Reading a nanobody interface with Mini-ribonuclease 3

The target is bacterial Mini-ribonuclease 3.

Target sequence: MSSGENWKEWSNFGLAYLGDAIYELWCRQYALQRSQNASQVHQWVVELVRCQTQSKLASLWSGMLSEEELQVFQRGKNQKPQTRPKHATVEEYRMATGFECVIGYWHLEQRDRLNEMMHLPESRKLIEAHTAEI

Starting nanobody, numbered sequentially rather than by an antibody scheme: EVQLVESGGGLVQPGRSLTLSCAASGFTSDLGAFGWYRQAPGKQRELVAAISYLGTIYADSVKGRFTISRDNAKNSIYLQMNSLRPEDTALYYCARVNIRYLNEPSVWGQGTQVTVSS

Folding the sequences together gives this model.
């Protein structure tokens, strides 16, 4: 049922790995609420999960995070990249990895926190801008 | 242990400039936000300026005269105060902030006094 796992013993890879899936789940739900056209839903999800989009959300959120959340984010951001997308800068990739780590952390410790942050007016404007172009 | 230590205050004449510095230590991330606040005698503490990765915020009373900046390599936050006026006289504080809750900083410095008089 609940793992009750000690996430502090997890590598930062584990948090980012989990956070990647959790964020994409949110993106898929968001896109399906707006369209039932498979091609459009796919295109929106692809755009929302891009490293560049995650980096912009992370930058927006960074001034709004608690010290604990910032610590988790920084640990993820400080990971040495194993693989980097060809079209992302090193800083975009580092920000996106920190972003995914925080989302993984929220899933394990603060389940509703991702929804709270995604519902901020600033977050909604950013998400809508990236989906309106498609 | 997180700490914020302000310096650079003093007595200056109207129209002159002064730079305040805030040494930040013990914070685990470069990405958090900071603010400068001031409190004049008998008044409530008020926001002067804030800086985050997203950008800067200024109180209307200081726009165009004051500039907040940050040097992550030195773990320092600065407030450049130009064209100082007697109403800028106050105790100035550096603070760690959440930009959604600027009236509730999480960590305060001890403050540095700025006095503007002839």
């Amino acid at each position: 049922m609940s793992s009750g796992e000690n996430w502090k013993e997890w590598s930062n890879f584990g948090l980012a790995y989990l956070g990647d899936a959790i964020y994409e789940l949110w993106c898929r739900q968001y896109a399906l609420q707006r369209s039932q056209n498979a091609s459009q839903v796919h295109q929106w999800v692809v755009e929302l999960v891009r490293c560049q989009t995650q980096s912009k959300l992370a930058s927006l959120w960074s001034g709004m995070l608690s010290e604990e959340e910032l610590q988790v984010f920084q640990r993820g951001k400080n990971q040495k990249p194993q693989t980097r997308p060809k079209h992302a800068t090193v800083e975009e990739y580092r920000m996106a990895t920190g972003f995914e780590c925080v989302i993984g952390y929220w899933h394990l410790e603060q389940r509703d926190r991702l929804n709270e942050m995604m519902h901020l007016p600033e977050s909604r404007k950013l998400i809508e801008a990236h989906t309106a172009e498609i | 242990e997180v700490q914020l230590v302000e310096s650079g205050g003093g007595l200056v004449q109207p129209g002159r400039s002064l730079t305040l510095s805030c040494a930040a230590s013990g914070f685990t991330s470069d990405l958090g936000a900071f603010g400068w606040y001031r409190q004049a005698p008998g008044k409530q503490r008020e926001l002067v300026a804030a800086i985050s990765y997203l950008g800067t915020i200024y109180a209307d009373s200081v726009k165009g005269r004051f500039t907040i900046s940050r040097d992550n390599a030195k773990n320092s936050i600065y407030l450049q105060m130009n064209s100082l006026r007697p109403e800028d006289t106050a105790l100035y504080y550096c603070a760690r902030v959440n930009i959604r809750y600027l009236n509730e900083p999480s960590v305060w410095g001890q403050g540095t006094q700025v006095t503007v008089s002839s």

Every structure and outcome here is computed, and none is measured.

Step 1. True or false: the nanobody variant N98→H + I99→W is expected to bind better than the starting design. Prediction: false, it does worse.

In the binder's CDR3 loop, N98 hydrogen-bonds to the backbone of target M64, I99 makes a backbone-to-backbone hydrogen bond with target G63, and both rest against M64. The variant cannot be placed reliably. Bulky rings may crowd this close approach, though neither mutation can be blamed alone. The start remains the running best.

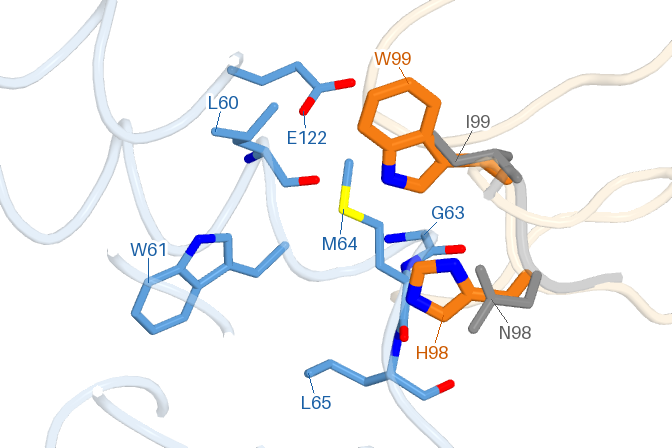
N98→H + I99→W laid onto the earlier pose near target G63 and M64, with old side chains gray, new ones orange and target residues blue. Dashes in these pictures mark polar contacts in a single prediction; the discussion ignores those that don't recur across predictions.

Step 2. If you try D30→E, what would you anticipate for binding? Prediction: a decline.

Binder D30, in CDR1, hydrogen-bonds to target Q74 through its backbone. Glutamate keeps both that backbone and the negative charge, yet no dependable pose emerges, so the contacts do not explain the loss. D30 stays.

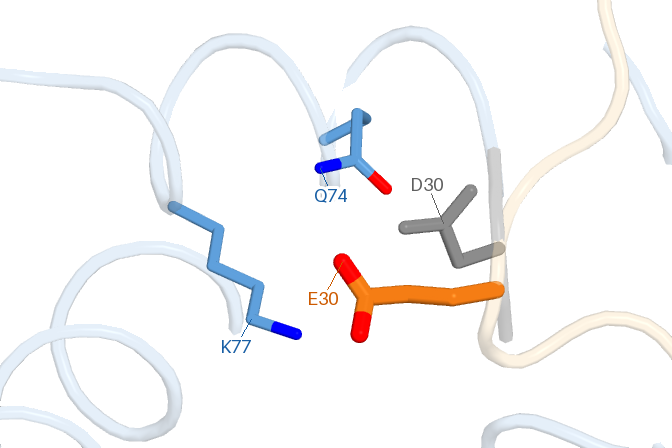
D30→E overlaid on the earlier pose, beside target Q74 and K77.

Step 3. Is S29→D likely to hurt the interaction? Prediction: yes, it likely does.

S29 in CDR1 lies against target L70 and Q74 and hydrogen-bonds to the latter. The variant's placement is uncertain, but a charged carboxylate may be costly beside a greasy leucine. Serine is retained.

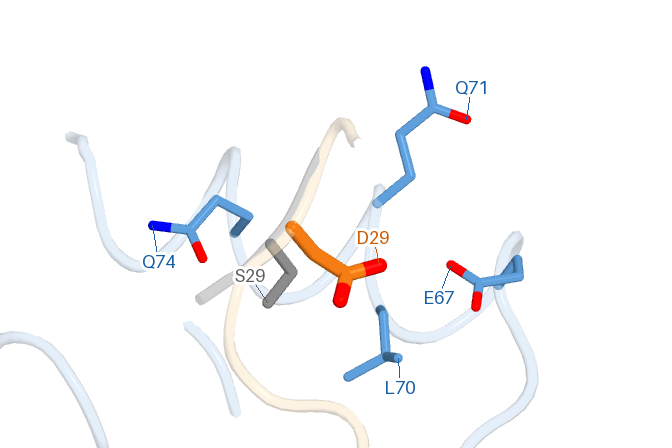
S29→D overlaid on the earlier pose, with target E67, L70, Q71 and Q74.

Step 4. How is binding affected by N98→V? Prediction: negatively.

Valine lacks the amide with which binder N98 can hydrogen-bond to the backbone of target M64. That missing bond is a plausible cause, although the variant has no trustworthy pose to confirm it. The running best is unchanged.

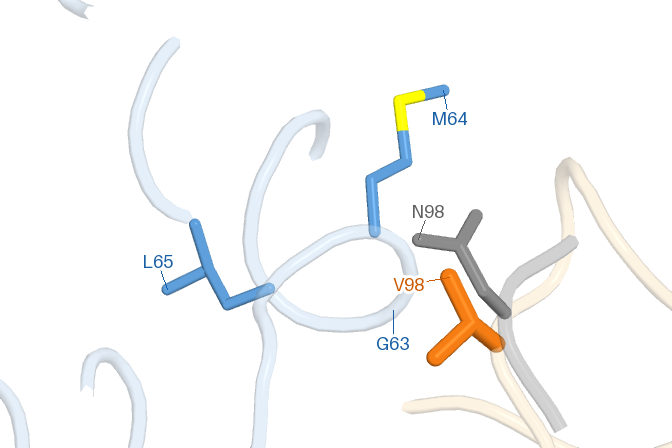
N98→V beside target G63, M64 and L65.

Step 5. True or false: A33→T would outperform the running best in modelled binding. Prediction: false, it would underperform.

A33 in CDR1 only grazes target G63, and with threonine the binding geometry is unresolved. There may be too little room for a branched side chain so near the target's backbone. Alanine stays.

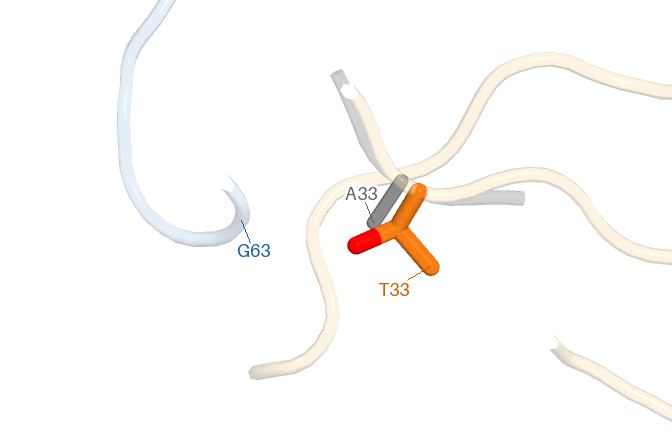
A33→T next to target G63.

Step 6. What would you expect for binding from L31→Q? Prediction: a decline.

L31 in CDR1 nestles against target S62, F73 and M95, a largely hydrophobic patch. Glutamine gives no convincing pose, perhaps because its amide must shed water without finding good partners there. Leucine is kept.

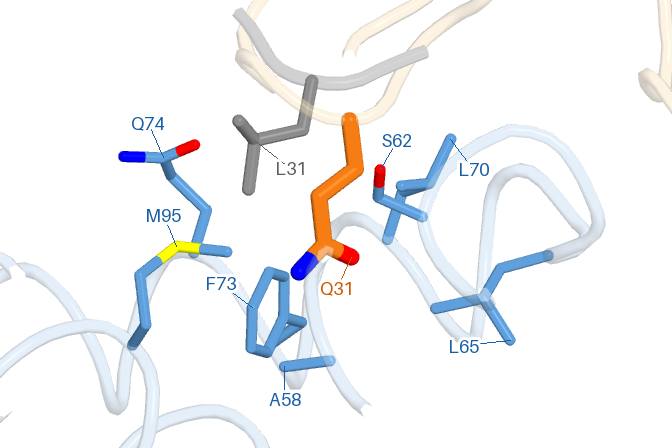
L31→Q laid onto the earlier pose among target S62, L70, F73 and M95.

Step 7. Would Y53→L + L54→N be likely to harm the interaction? Prediction: no, the pair should help.

In CDR2, Y53 leans on target S59 and M95, whereas the smaller L53 only brushes them and S62. N54 sits against target L60, as L54 does before it. Elsewhere, binder I99 shifts its packing from target M64 to G63. These contacts offer no clear reason for the gain, and the credit cannot be divided. Both mutations enter the running best.

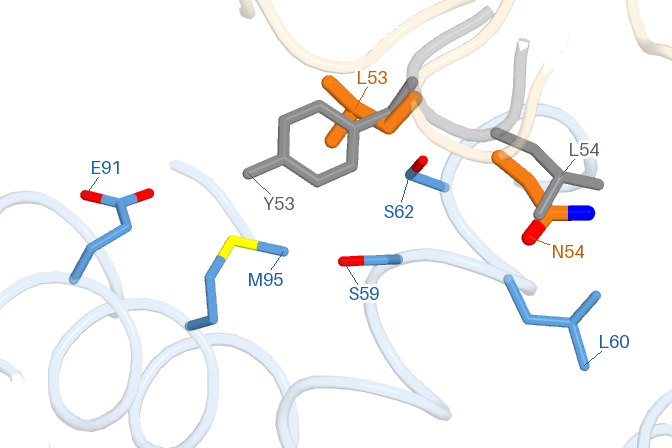
Y53→L + L54→N with target S59, L60, S62 and M95.

Step 8. What does N98→M do to binding? Prediction: it weakens it greatly.

Binder N98 still touches target M64 and bonds to its backbone, while the methionine variant cannot be positioned with confidence. A flexible nonpolar side chain now loses out just as branched valine does, suggesting that the polar amide matters. N98 stays.

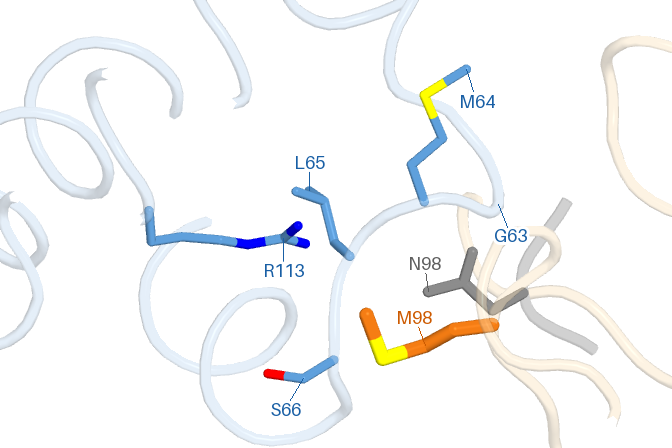
N98→M near target G63, M64, L65 and S66.

Step 9. True or false: S29→Q + G32→I is expected to beat the running best. Prediction: false, it falls far behind.

In CDR1, S29 contacts target L70 and hydrogen-bonds to Q74, while G32 skims target S62 and L70. Both replacements add bulk, and no reliable pose results. Crowding around L70 is plausible, but either mutation could be responsible. Neither is kept.

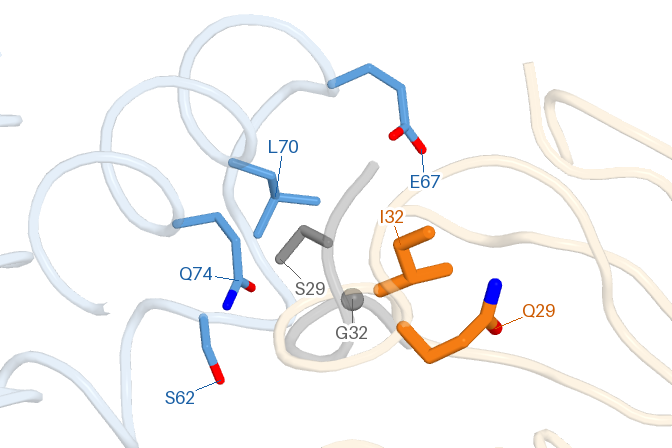
S29→Q + G32→I overlaid on the earlier pose, with target S62, L70 and Q74.

Step 10. If you try G32→N, what outcome would you anticipate? Prediction: a steep decline in binding.

This time the binder's glycine changes alone, and again the pose is uncertain. Glycine may be needed to fit beside target S62 and L70, or to let CDR1 adopt a backbone shape that other residues resist. The running best stands.

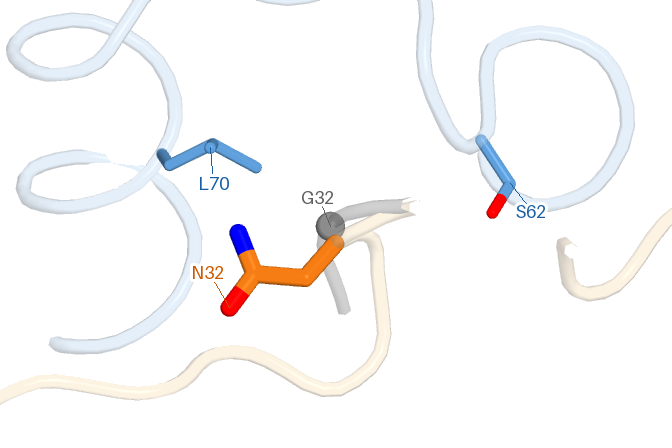
G32→N beside target S62 and L70.

Step 11. Is R100→M likely to hurt the interaction? Prediction: yes, badly.

R100 in CDR3 rests against target M64. Methionine could in principle do the same, yet the variant finds no credible placement, so packing alone does not account for the drop. The position may prefer a polar tip. Arginine remains.

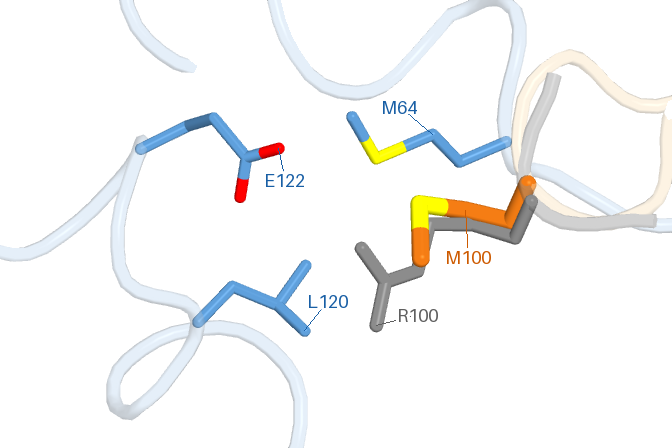
R100→M laid onto the earlier pose near target M64, L120 and E122.

Step 12. How is binding affected by S29→N? Prediction: negatively.

Binder N29 still lies against target L70 and gains a hydrogen bond to its backbone, but gives up serine's packing and hydrogen bond with target Q74. The trade appears unfavorable, and together with S29→D it suggests that the smaller serine fits this loop better. S29 is retained.

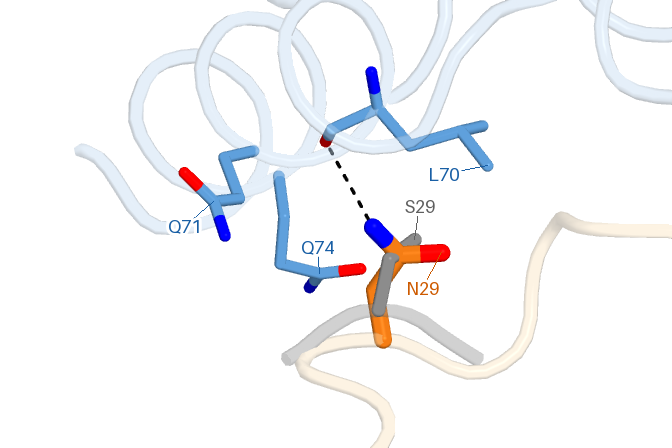
S29→N with target L70, Q71 and Q74.

Step 13. True or false: I99→L would outperform the running best in modelled binding. Prediction: true, it would.

Both versions of this CDR3 residue press against target G63 and share a backbone-to-backbone hydrogen bond with it, so the contacts leave the gain unexplained. Leucine branches farther from its own backbone, which might ease that close approach. L99 is carried forward.

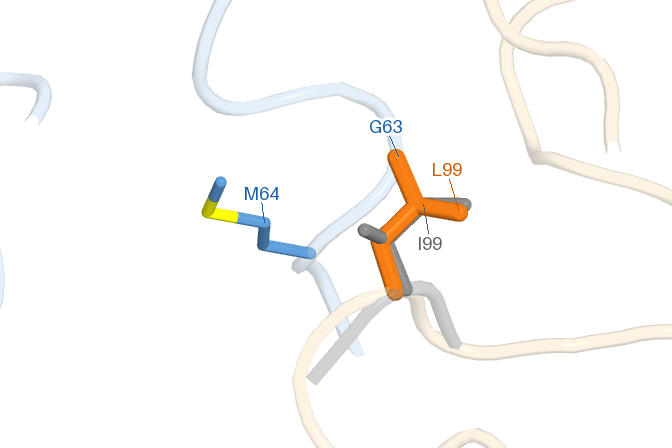
I99→L beside target G63 and M64.

Step 14. What would you expect from L31→Q in the updated running best? Prediction: a large decline in binding.

Binder L31 now lies against target F73 and K77, and its backbone hydrogen-bonds to target S62. As in step 6, glutamine leaves the pose unresolved. Losing in both backgrounds supports a preference for a hydrophobic side chain near F73, and leucine stays.

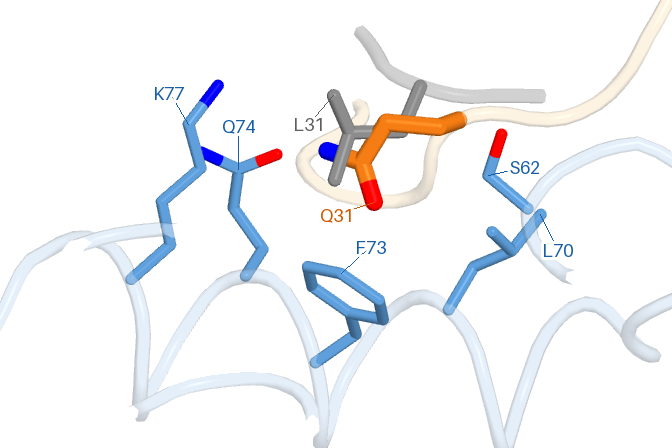
L31→Q overlaid on the earlier pose, with target S62, F73 and K77.

Step 15. Would R100→Q be likely to harm the interaction? Prediction: no, it probably stays about the same.

Here binder R100 contacts target M64 and L120 but sits near the like charge of target R113. Q100 keeps M64, loses L120 and hydrogen-bonds to target R113 and E116, while binder L31 picks up target M95. The gains and losses may cancel. Set beside R100→M, this suggests that polarity matters more than positive charge. The running best keeps R100.

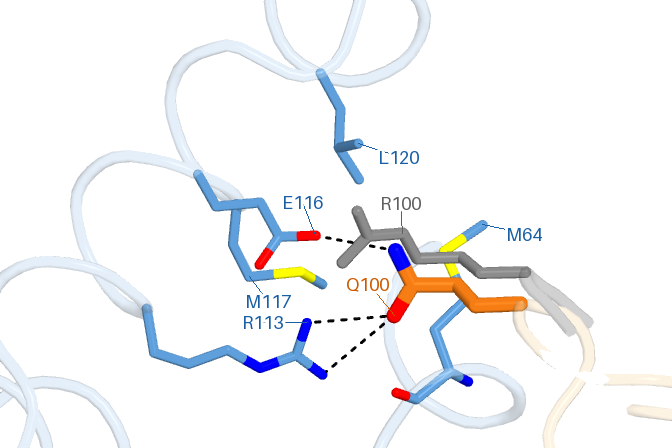
R100→Q among target M64, R113, E116 and L120.

Step 16. How does binding respond to F27→K? Prediction: positively.

This CDR1 position makes little contact either way: phenylalanine grazes target E67, and lysine grazes target Q74. Its neighbors change more. Binder T28 gains a hydrogen bond to E67 and packing against target L70, and binder D30 gains a hydrogen bond to Q74, while binder S29 lets go of L70 and Q74. The benefit may therefore come from the loop settling differently. K27 joins the running best.

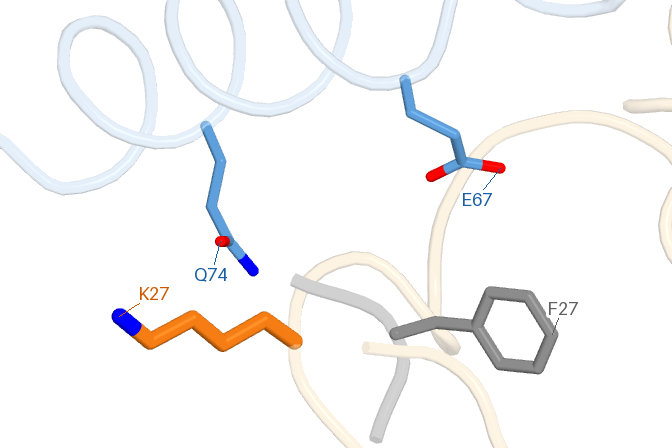
F27→K with target E67 and Q74.

Step 17. True or false: G32→A + L53→Y is expected to bind better than the running best. Prediction: false, it does far worse.

Binder G32 lightly touches target S62, G63 and L70, and binder L53 now rests on target S59. Adding a methyl group in CDR1 while restoring the CDR2 tyrosine yields no dependable pose. This pair alone cannot show which mutation matters, and both are dropped.

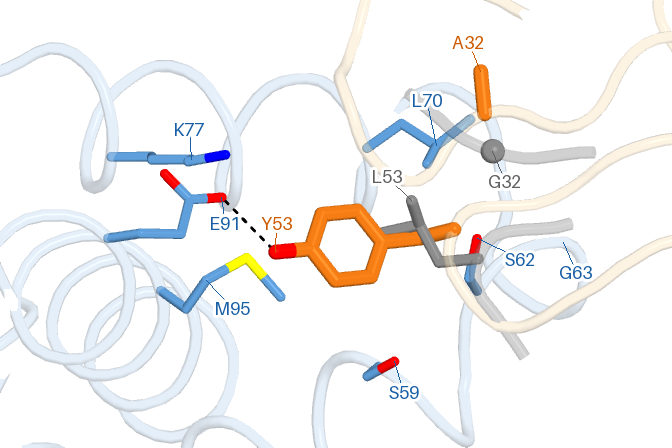
G32→A + L53→Y near target S59, S62, G63, L70 and M95.

Step 18. If you try G32→A alone, what would you anticipate for binding? Prediction: a large decline.

Binder A32 now presses on target L70. Binder K27 gains contact with target Q71, and binder S29 recovers its packing on L70 and its bond to target Q74. However, binder T28 loses its bond to target E67 and its contacts with L70 and Q71. Even a methyl group seems to push CDR1 out of its favored arrangement. Alanine could thus account for the previous step's loss, leaving tyrosine's share unknown. Glycine stays.

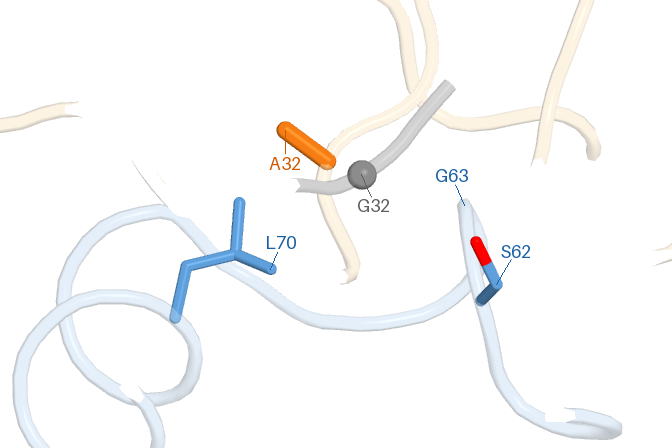
G32→A beside target S62, G63 and L70.

The best design overall comes from step 16 and carries F27→K + Y53→L + L54→N + I99→L. It is predicted to bind far better than the start, with moderate confidence in its modelled interface.

Final sequence: EVQLVESGGGLVQPGRSLTLSCAASGKTSDLGAFGWYRQAPGKQRELVAAISLNGTIYADSVKGRFTISRDNAKNSIYLQMNSLRPEDTALYYCARVNLRYLNEPSVWGQGTQVTVSS

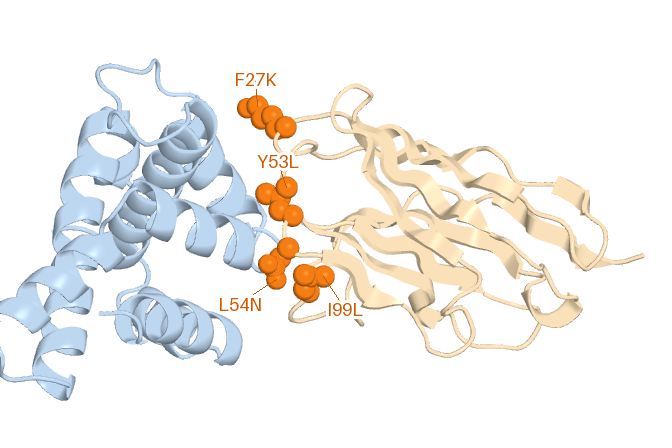
The final complex, with the target pale blue, the binder pale orange and side chains that differ from the start as orange spheres.

So what does this target want from a binder? The predictions favor a CDR1 that lies along the target helix from E67 to Q74. Binder T28 and D30 supply short polar side chains that hydrogen-bond to target E67 and Q74 respectively, and hydrophobic L31 covers target F73. The loop does best with glycine at 32, small residues at 29 and 33, and lysine over phenylalanine at 27.

At the target's G63 and M64 loop, the predictions favor hydrogen bonds to the backbone, made by binder N98 and the main chain of binder L99. Position 100 suits a long side chain with a polar end, either arginine or glutamine. Binder R96 forms a salt bridge with target E67, though no step tests it. In CDR2, L53 and N54 meet target S59 and L60 and are supported only as a pair.

The changes to avoid, according to these predictions, are adding a side chain at binder position 32, enlarging 29, 30 or 33, putting polar glutamine at 31, and giving 98 or 100 a nonpolar side chain.